Q: Which surface does this nanobody cover on its target, small ribosomal subunit protein bS6 from Candidatus Levybacteria?

Target: MRKYQLVVVLKPDLKKDQKDKLFTDVKKLMGNVSGDKLESLGEKKLSYPIKRERRGEFAVLAFEADNIAQDFNKRIGIKEEVLRHLLVRN

Starting nanobody: QVQLVESGGGLVQAGGSLRLSCAASRRSGIIIRMAWFRQAPGKEREFVAKIDFILRTTTYGDSVKGRFTISRDNAEYLVYLQMDSLKPEDTAVYYCAALVVEDLGTGLRPGYYWGQGTQVTVSS

Co-folded model of the target and the binder:
Amino acid sequence: MRKYQLVVVLKPDLKKDQKDKLFTDVKKLMGNVSGDKLESLGEKKLSYPIKRERRGEFAVLAFEADNIAQDFNKRIGIKEEVLRHLLVRN
Amino acid sequence: QVQLVESGGGLVQAGGSLRLSCAASRRSGIIIRMAWFRQAPGKEREFVAKIDFILRTTTYGDSVKGRFTISRDNAEYLVYLQMDSLKPEDTAVYYCAALVVEDLGTGLRPGYYWGQGTQVTVSS
């Protein structure tokens, strides 16, 4: 098992239920993950607009997995709610 | 970019204590974790301690477990290494390191930053 942190920039003003569904979907895209913890870092101004947004919510999902699905970066990039993402291994 | 500045090093007798500080200059990204490493002359760099800013957990190298404590200042981007019960074997240059995620125009990028180091000398 390896430890990962997924840093995301989300569209502003997502409601709690929208975020809950999004992260459920994101975990499914990853494959089998465990021990996940989500931390919101708040809404911040973007260095430049992304998908017409000038602000975004920064969040980090920490989790453990043996491997991450090979198509994960492609599939999360399609999610409208996700402006940016970066997967970091711990 | 982030600059890391260590302070608090010096000469101390065995059994003594020192407290190292690491300050991250003007933050422009998200600090994921900060860590201390050390390197004695002729040896490989050794992991000492790390603190995860998101999980709020700490991890220690086996050689310092129980004697060293890493902590952070919640209001500042400061990390401390409290070193107690120091031994001559702890003599080394101590480096602060940080993993920072920055929002660049082309996307999020990880940045791995190191300080210049601070000398700790433990005399017998």
């Amino acid at each position: 098992m390896r430890k990962y942190q997924l840093v995301v920039v989300l569209k502003p003003d997502l409601k709690k239920d929208q975020k809950d569904k999004l992260f459920t979907d994101v975990k499914k895209l990853m494959g089998n993950v465990s021990g996940d913890k989500l931390e919101s870092l708040g809404e911040k101004k973007l260095s430049y607009p992304i998908k017409r947004e000038r602000r975004g919510e920064f969040a980090v999902l920490a989790f453990e997995a043996d491997n991450i699905a090979q198509d994960f970066n492609k599939r999360i990039g399609i999610k409208e709610e996700v402006l940016r993402h970066l997967l970091v291994r711990n | 970019q982030v600059q890391l500045v260590e302070s608090g090093g010096g000469l101390v007798q065995a059994g003594g204590s020192l407290r190292l500080s690491c300050a991250a200059s003007r933050r422009s990204g998200i600090i994921i974790r900060m860590a201390w490493f050390r390197q004695a002359p002729g040896k490989e760099r050794e992991f000492v301690a790390k603190i995860d800013f998101i999980l709020r957990t700490t991890t220690y190298g086996d050689s310092v477990k129980g004697r060293f404590t890493i902590s952070r200042d919640n209001a500042e981007y400061l990390v401390y290494l409290q070193m107690d019960s120091l031994k001559p074997e702890d003599t080394a240059v101590y480096y602060c390191a940080a993993l920072v995620v920055e929002d660049l125009g082309t996307g999020l990028r990880p940045g791995y930053y190191w300080g210049q180091g601070t000398q700790v000398t433990v005399s017998s």

A: It covers a face of beta strands, including the target's hydrophobic Val7, Val9, Phe58 and Leu86, beside a loop carrying Ser47 and Tyr48. Numbering is sequential along each chain, with no antibody scheme. All structures and binding effects here are computed and would need experiments to confirm them. Each mutant is compared with the reference, the best design so far.

Q: What about p.Val101Ser with p.Leu108His, in the binder's CDR3?

A: Both original residues touch the target's Val7 and Leu86, and Leu108 also reaches its Val9, Arg84 and His85. Predicted binding is greatly reduced, with no reliable placement of the binder. Polar groups probably suit this greasy patch poorly, though the pair cannot separate their effects.

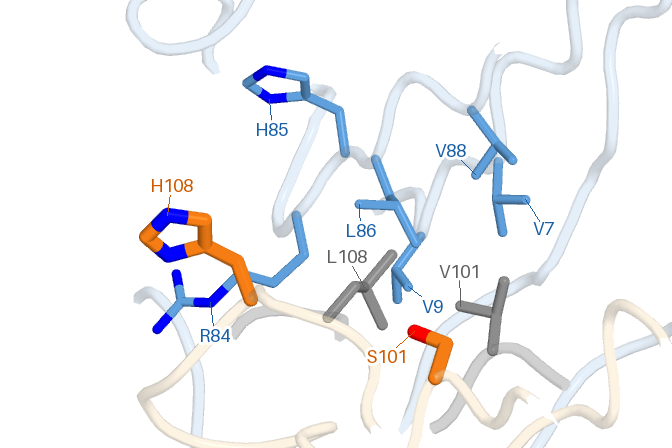
Binder mutations p.Val101Ser and p.Leu108His, with old side chains gray, new ones orange, and target residues including Val7, Val9 and Leu86 blue. Here and below, any dashes link polar atoms that lie close in one sampled model; the text follows the consensus of the predictions, so the two can differ.

Q: And p.Arg33Glu with p.Arg109Ile?

A: Arg33 in CDR1 lies against the target's Asn90 and hydrogen-bonds to it, while Arg109 in CDR3 grazes its Leu86. The mutant scores far below the reference, and its binding position is uncertain. The lost bond or the shift in charge may contribute.

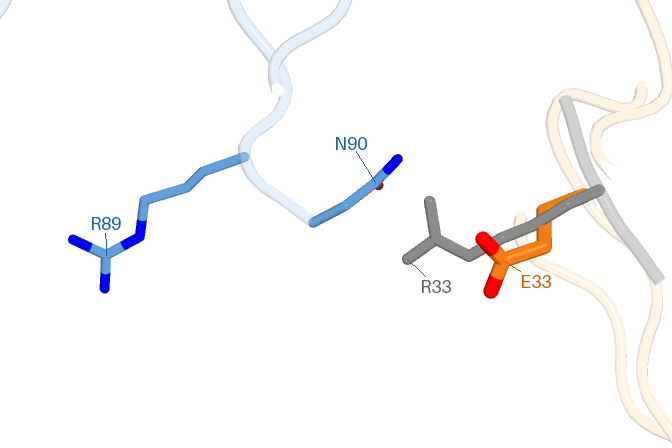
Mutation p.Arg33Glu beside target Arg89 and Asn90.

Q: What does p.Val101Tyr do, where valine meets the target's Val7 and Leu86?

A: The modelled interface deteriorates sharply, leaving no dependable arrangement. Tyrosine is probably too large for that space.

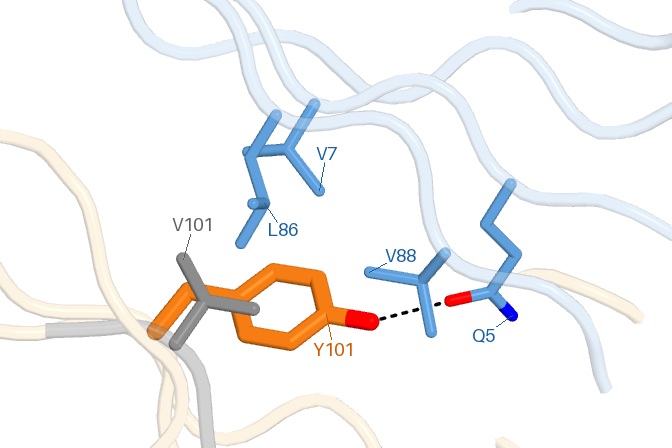
Mutation p.Val101Tyr with target Gln5, Val7, Leu86 and Val88.

Q: How about p.Gly29Ala with p.Gly105Asp?

A: Gly29 in CDR1 has no consistent partner, and Gly105 in CDR3 skims the target's Ser47, Tyr48 and Arg84. The predicted effect is negative. Ala29 still lacks a partner, and Asp105 only brushes target Tyr48. Either mutation might disturb a loop's shape.

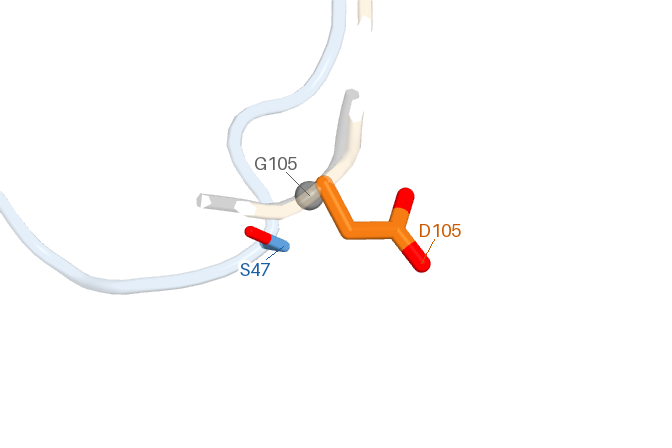
Mutation p.Gly105Asp near target Ser47, with the old binder overlaid on the new pose.

Q: What happens with p.Leu108Gln, where leucine spans the target's Val7, Val9 and Arg84 to Leu86?

A: Predicted binding is greatly reduced, and the binder cannot be placed with confidence. Glutamine is similar in size, which suggests that leucine's hydrophobicity matters.

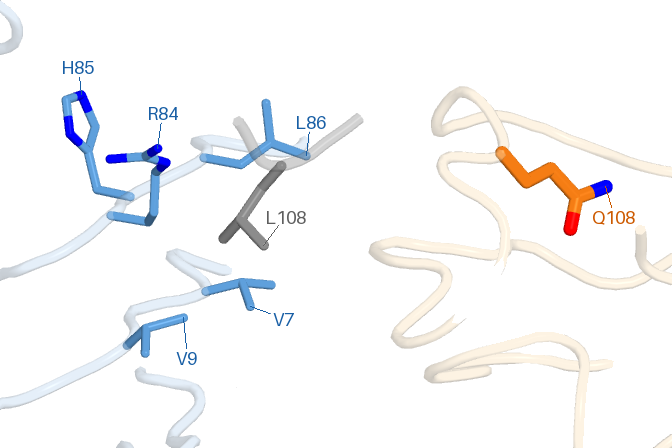
Mutation p.Leu108Gln overlaid on the earlier pose, among target Val7, Val9, Arg84, His85 and Leu86.

Q: And p.Arg33Leu, at the arginine bonded to target Asn90?

A: It scores below the reference. Leucine hardly reaches Asn90, although the binder's Ile32 and Ile54 gain contacts with target Gln5 and Ala62, respectively. These apparently cannot replace the arginine's polar contact.

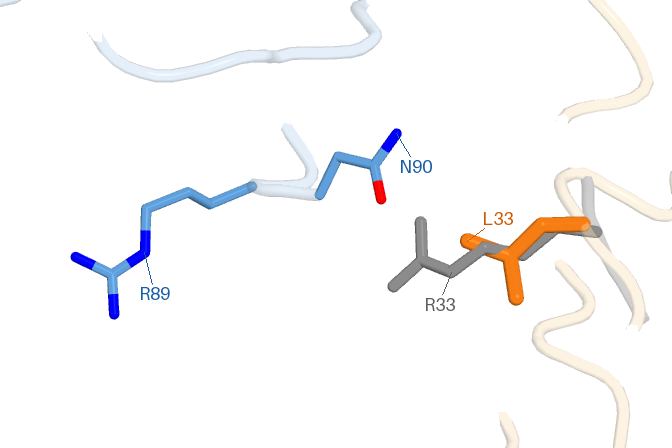
Mutation p.Arg33Leu beside target Arg89 and Asn90.

Q: What about p.Arg109Tyr, where arginine grazes target Leu86?

A: Predicted binding is essentially unchanged. Tyrosine makes the same marginal contact, so this position seems peripheral. Arg109 stays.

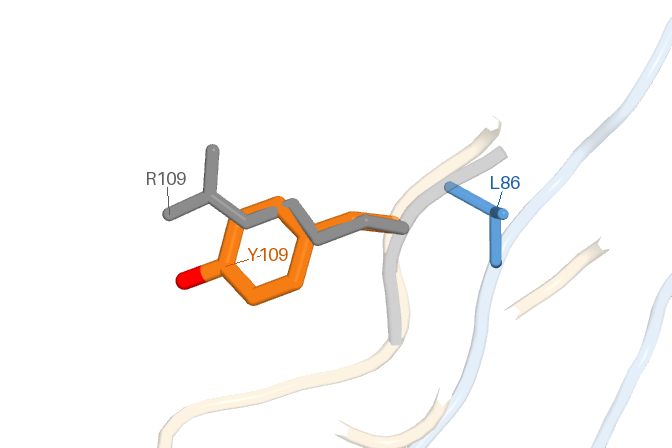
Mutation p.Arg109Tyr near target Leu86.

Q: And p.Leu55Ile in CDR2, where leucine rests on target Ala62?

A: It scores about level with the reference and is not kept. Isoleucine leans on target Gln5 instead, while the binder's Asp52 loses its hydrogen bond to that residue. The changes may cancel out.

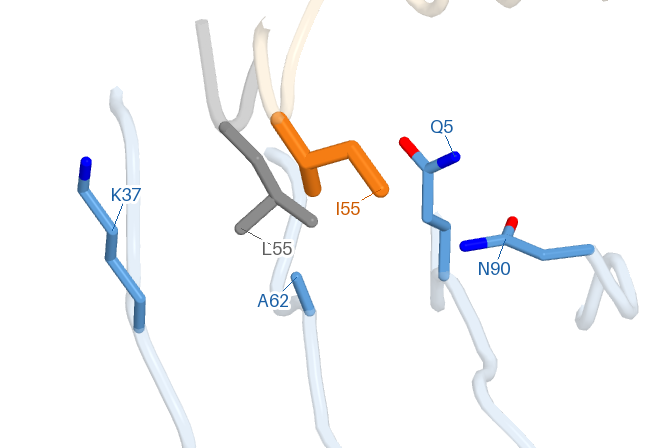
Mutation p.Leu55Ile with target Gln5, Lys37, Ala62 and Asn90.

Q: What does p.Leu108Asn do, at the leucine covering the target's Val7, Val9 and Leu86 patch?

A: The predicted effect is strongly negative. The binder shifts, and Asn108 finds no stable contact. New packing elsewhere, including binder Leu99 on target Leu86, does not compensate. As with glutamine, an amide seems ill suited to this patch.

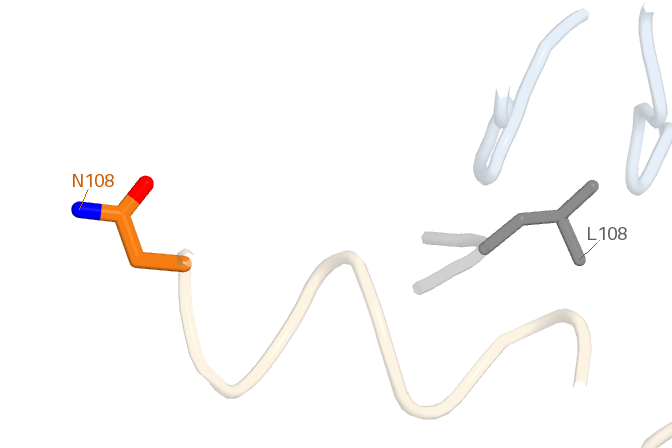
Mutation p.Leu108Asn, with the old binder overlaid on the new pose.

Q: How about p.Gly105Pro, at the glycine skimming target Ser47, Tyr48 and Arg84?

A: The modelled interface improves, and this mutant becomes the reference. Proline touches those residues just as lightly, but the binder's Asp103 and the backbone of its Leu104 gain hydrogen bonds to target Ser47. Proline restricts the backbone, so it may hold CDR3 in a suitable shape.

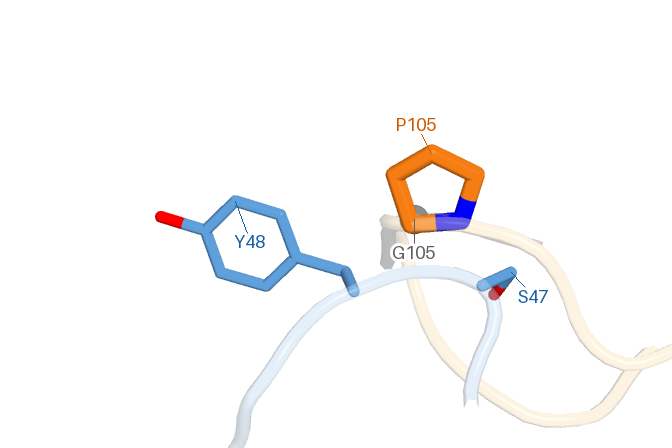
Mutation p.Gly105Pro beside target Ser47 and Tyr48.

Q: And p.Pro110Trp, where the CDR3 proline sits against target Leu86?

A: Predicted binding is reduced. Tryptophan keeps that contact, so the contacts alone do not explain the drop.

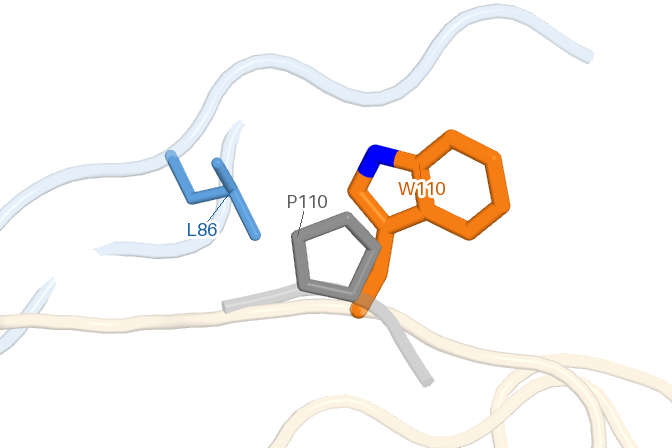
Mutation p.Pro110Trp beside target Leu86.

Q: What about p.Ile32Ser in CDR1, where isoleucine lightly touches target Gln5 and Val7?

A: It scores below the reference. Serine hydrogen-bonds to Gln5 and binder Pro105 settles on target Tyr48, but binder Leu104 loses its backbone bond to target Ser47. The new polar bond may not repay the lost hydrophobic bulk.

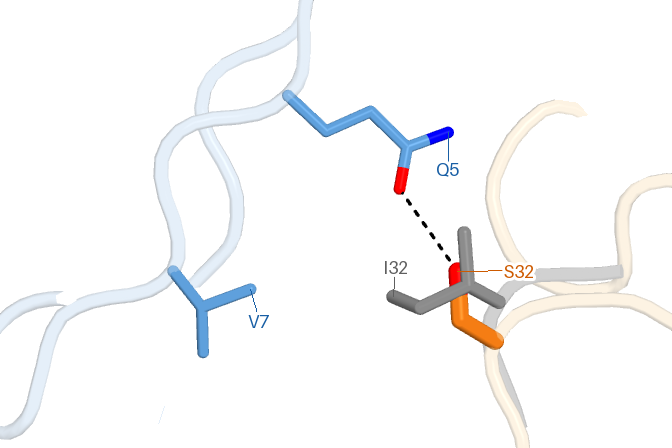
Mutation p.Ile32Ser with target Gln5 and Val7.

Q: What comes of p.Lys50Arg with p.Leu108Tyr?

A: Lys50 in CDR2 just reaches target Asn90, and Leu108 fills the hydrophobic patch. The modelled interface deteriorates greatly. Arg50 has no steady partner, while Tyr108 trades target Val7 and His85 for Phe58. Binder Asp103 loses Phe58 and some bonding to target Ser47, gaining a bond to Tyr48. The ring may displace the loop, but neither mutation is isolated.

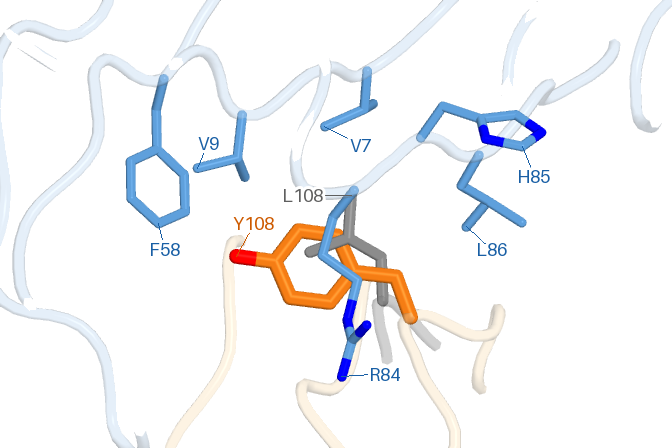
Mutation p.Leu108Tyr among target Val7, Val9, Phe58, Arg84, His85 and Leu86.

Q: And p.Pro110Phe, at the proline on target Leu86?

A: It scores far below the reference, despite touching both Leu86 and Val88 of the target. Together with the tryptophan result, this suggests that proline's compactness or backbone shape matters more than extra contact.

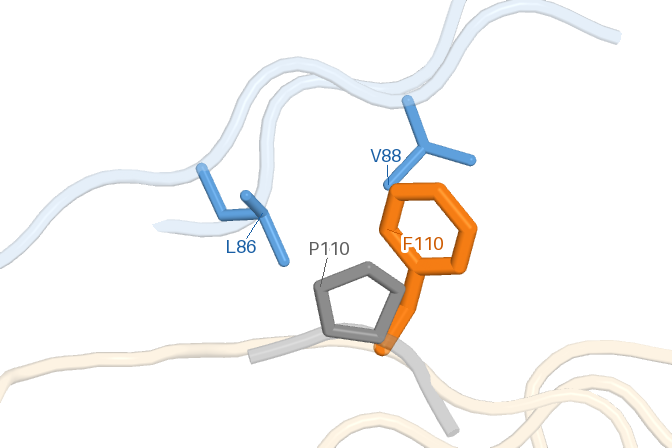
Mutation p.Pro110Phe with target Leu86 and Val88.

Q: How about p.Leu104Phe in CDR3, where the leucine's backbone bonds to target Ser47?

A: The predicted effect is neutral, so Leu104 stays. Phenylalanine loses the bond and only skims the target, while binder Pro105 gains packing on target Tyr48, perhaps offsetting the loss.

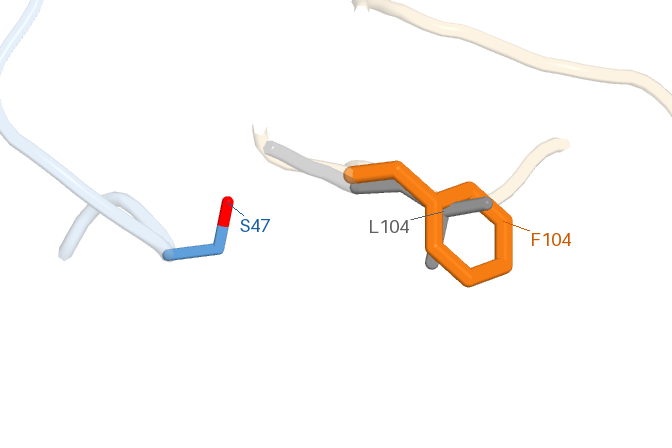
Mutation p.Leu104Phe near target Ser47.

Q: What does p.Asp103Glu do?

A: This CDR3 aspartate hydrogen-bonds to the target's Ser47, rests on its Phe58 and forms a salt bridge with its Arg84. Predicted binding is improved, making this the reference. Glutamate keeps Phe58 and bonds to Ser47, and adds packing against target Leu46 and Ser47, while binder Pro105 meets target Tyr48. The longer side chain probably fits this loop better, even though the salt bridge and the backbone bonds from binder positions 103 and 104 disappear.

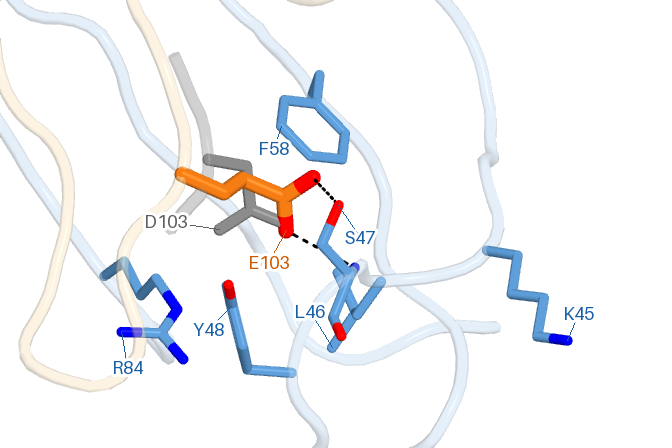
Mutation p.Asp103Glu with target Leu46, Ser47, Tyr48, Phe58 and Arg84.

Q: And p.Arg109Trp, at the arginine just touching target Leu86?

A: It scores about the same as the reference and is not carried forward. Tryptophan also only grazes Leu86. Binder Arg33 gains a bond to target Asn90, and binder Leu99 contacts target Val88, with no evident benefit.

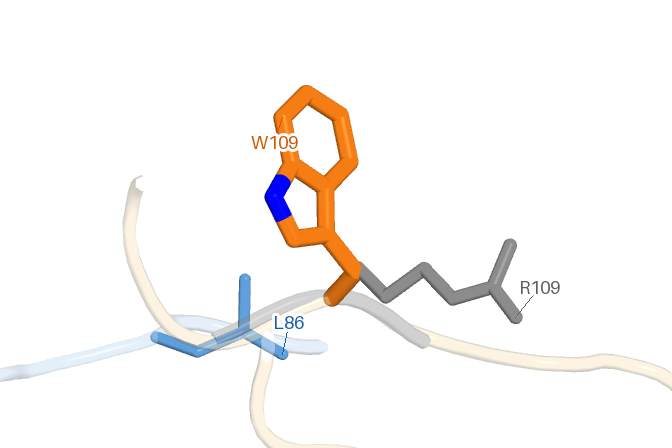
Mutation p.Arg109Trp near target Leu86.

Q: What about p.Ile32Leu with p.Arg56Lys?

A: Ile32 brushes target Gln5 and Val7. Arg56 in CDR2 forms a salt bridge with the target's Glu39 but lies near its positively charged Lys37. The predicted effect is positive, and both mutations join the reference. Leu32 now packs against Val7, while Lys56 scarcely touches Glu39. Closer packing, less repulsion or both could be responsible.

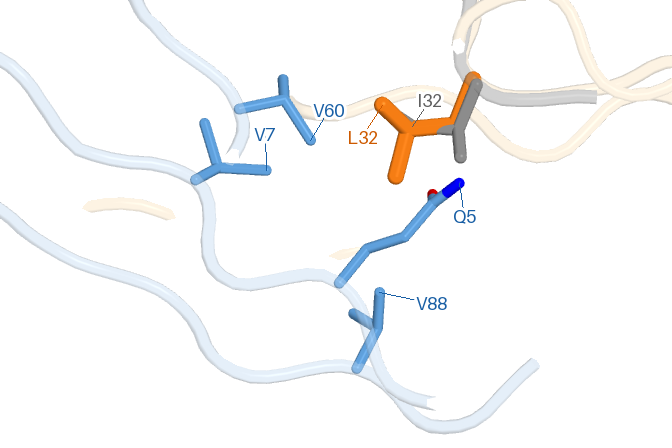
Mutation p.Ile32Leu with target Gln5, Val7, Val60 and Val88.

Q: And p.Ile30Leu in CDR1, where isoleucine lies on target Leu41 and Phe58?

A: Predicted binding is roughly unchanged, and Ile30 stays. Leucine keeps only Leu41, and binder Leu108 loses target Val7. The contacts do not explain why these losses cost so little.

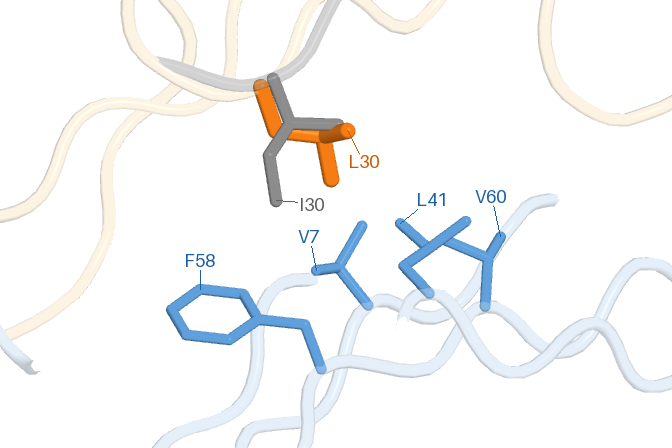
Mutation p.Ile30Leu with target Val7, Leu41, Phe58 and Val60.

Q: Which design is best overall?

A: The one carrying p.Ile32Leu, p.Arg56Lys, p.Asp103Glu and p.Gly105Pro. It scores far above the start, with a confidently predicted interface.

Its sequence is: QVQLVESGGGLVQAGGSLRLSCAASRRSGIILRMAWFRQAPGKEREFVAKIDFILKTTTYGDSVKGRFTISRDNAEYLVYLQMDSLKPEDTAVYYCAALVVEELPTGLRPGYYWGQGTQVTVSS

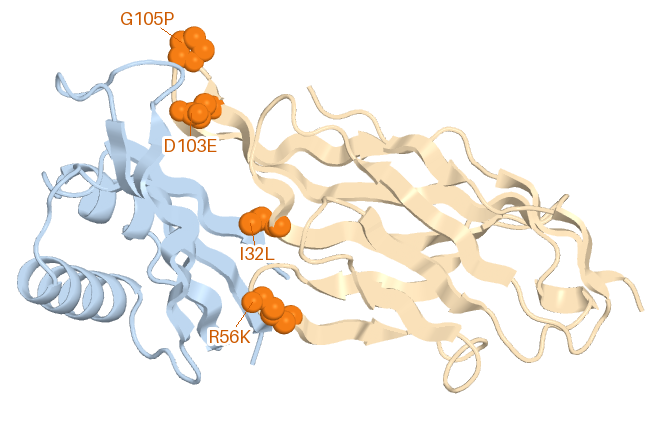
The whole final complex, with the target pale blue, the binder pale orange and side chains that differ from the start as orange spheres.

Q: So what does this target want from a binder?

A: The predictions favor aliphatic side chains over the strands. The binder's Leu108, Val101, Pro110 and Leu32 cover the target's Val7, Val9 and Leu86 patch, and binder Ile30, Ile54 and Leu55 extend the packing to target Leu41, Phe58, Val60 and Ala62.

At the edges, they favor hydrogen bonds from binder Glu103 to target Ser47, from binder Asp52 to target Gln5, and from binder Arg33 to the target's Arg89 backbone, along with a rigid Pro105 beside target Tyr48.

They argue against polar residues at binder position 108, large aromatics at 101 or 110, serine at 32, and giving up Arg33. Aromatics at 104 and 109 are tolerated but bring no predicted gain.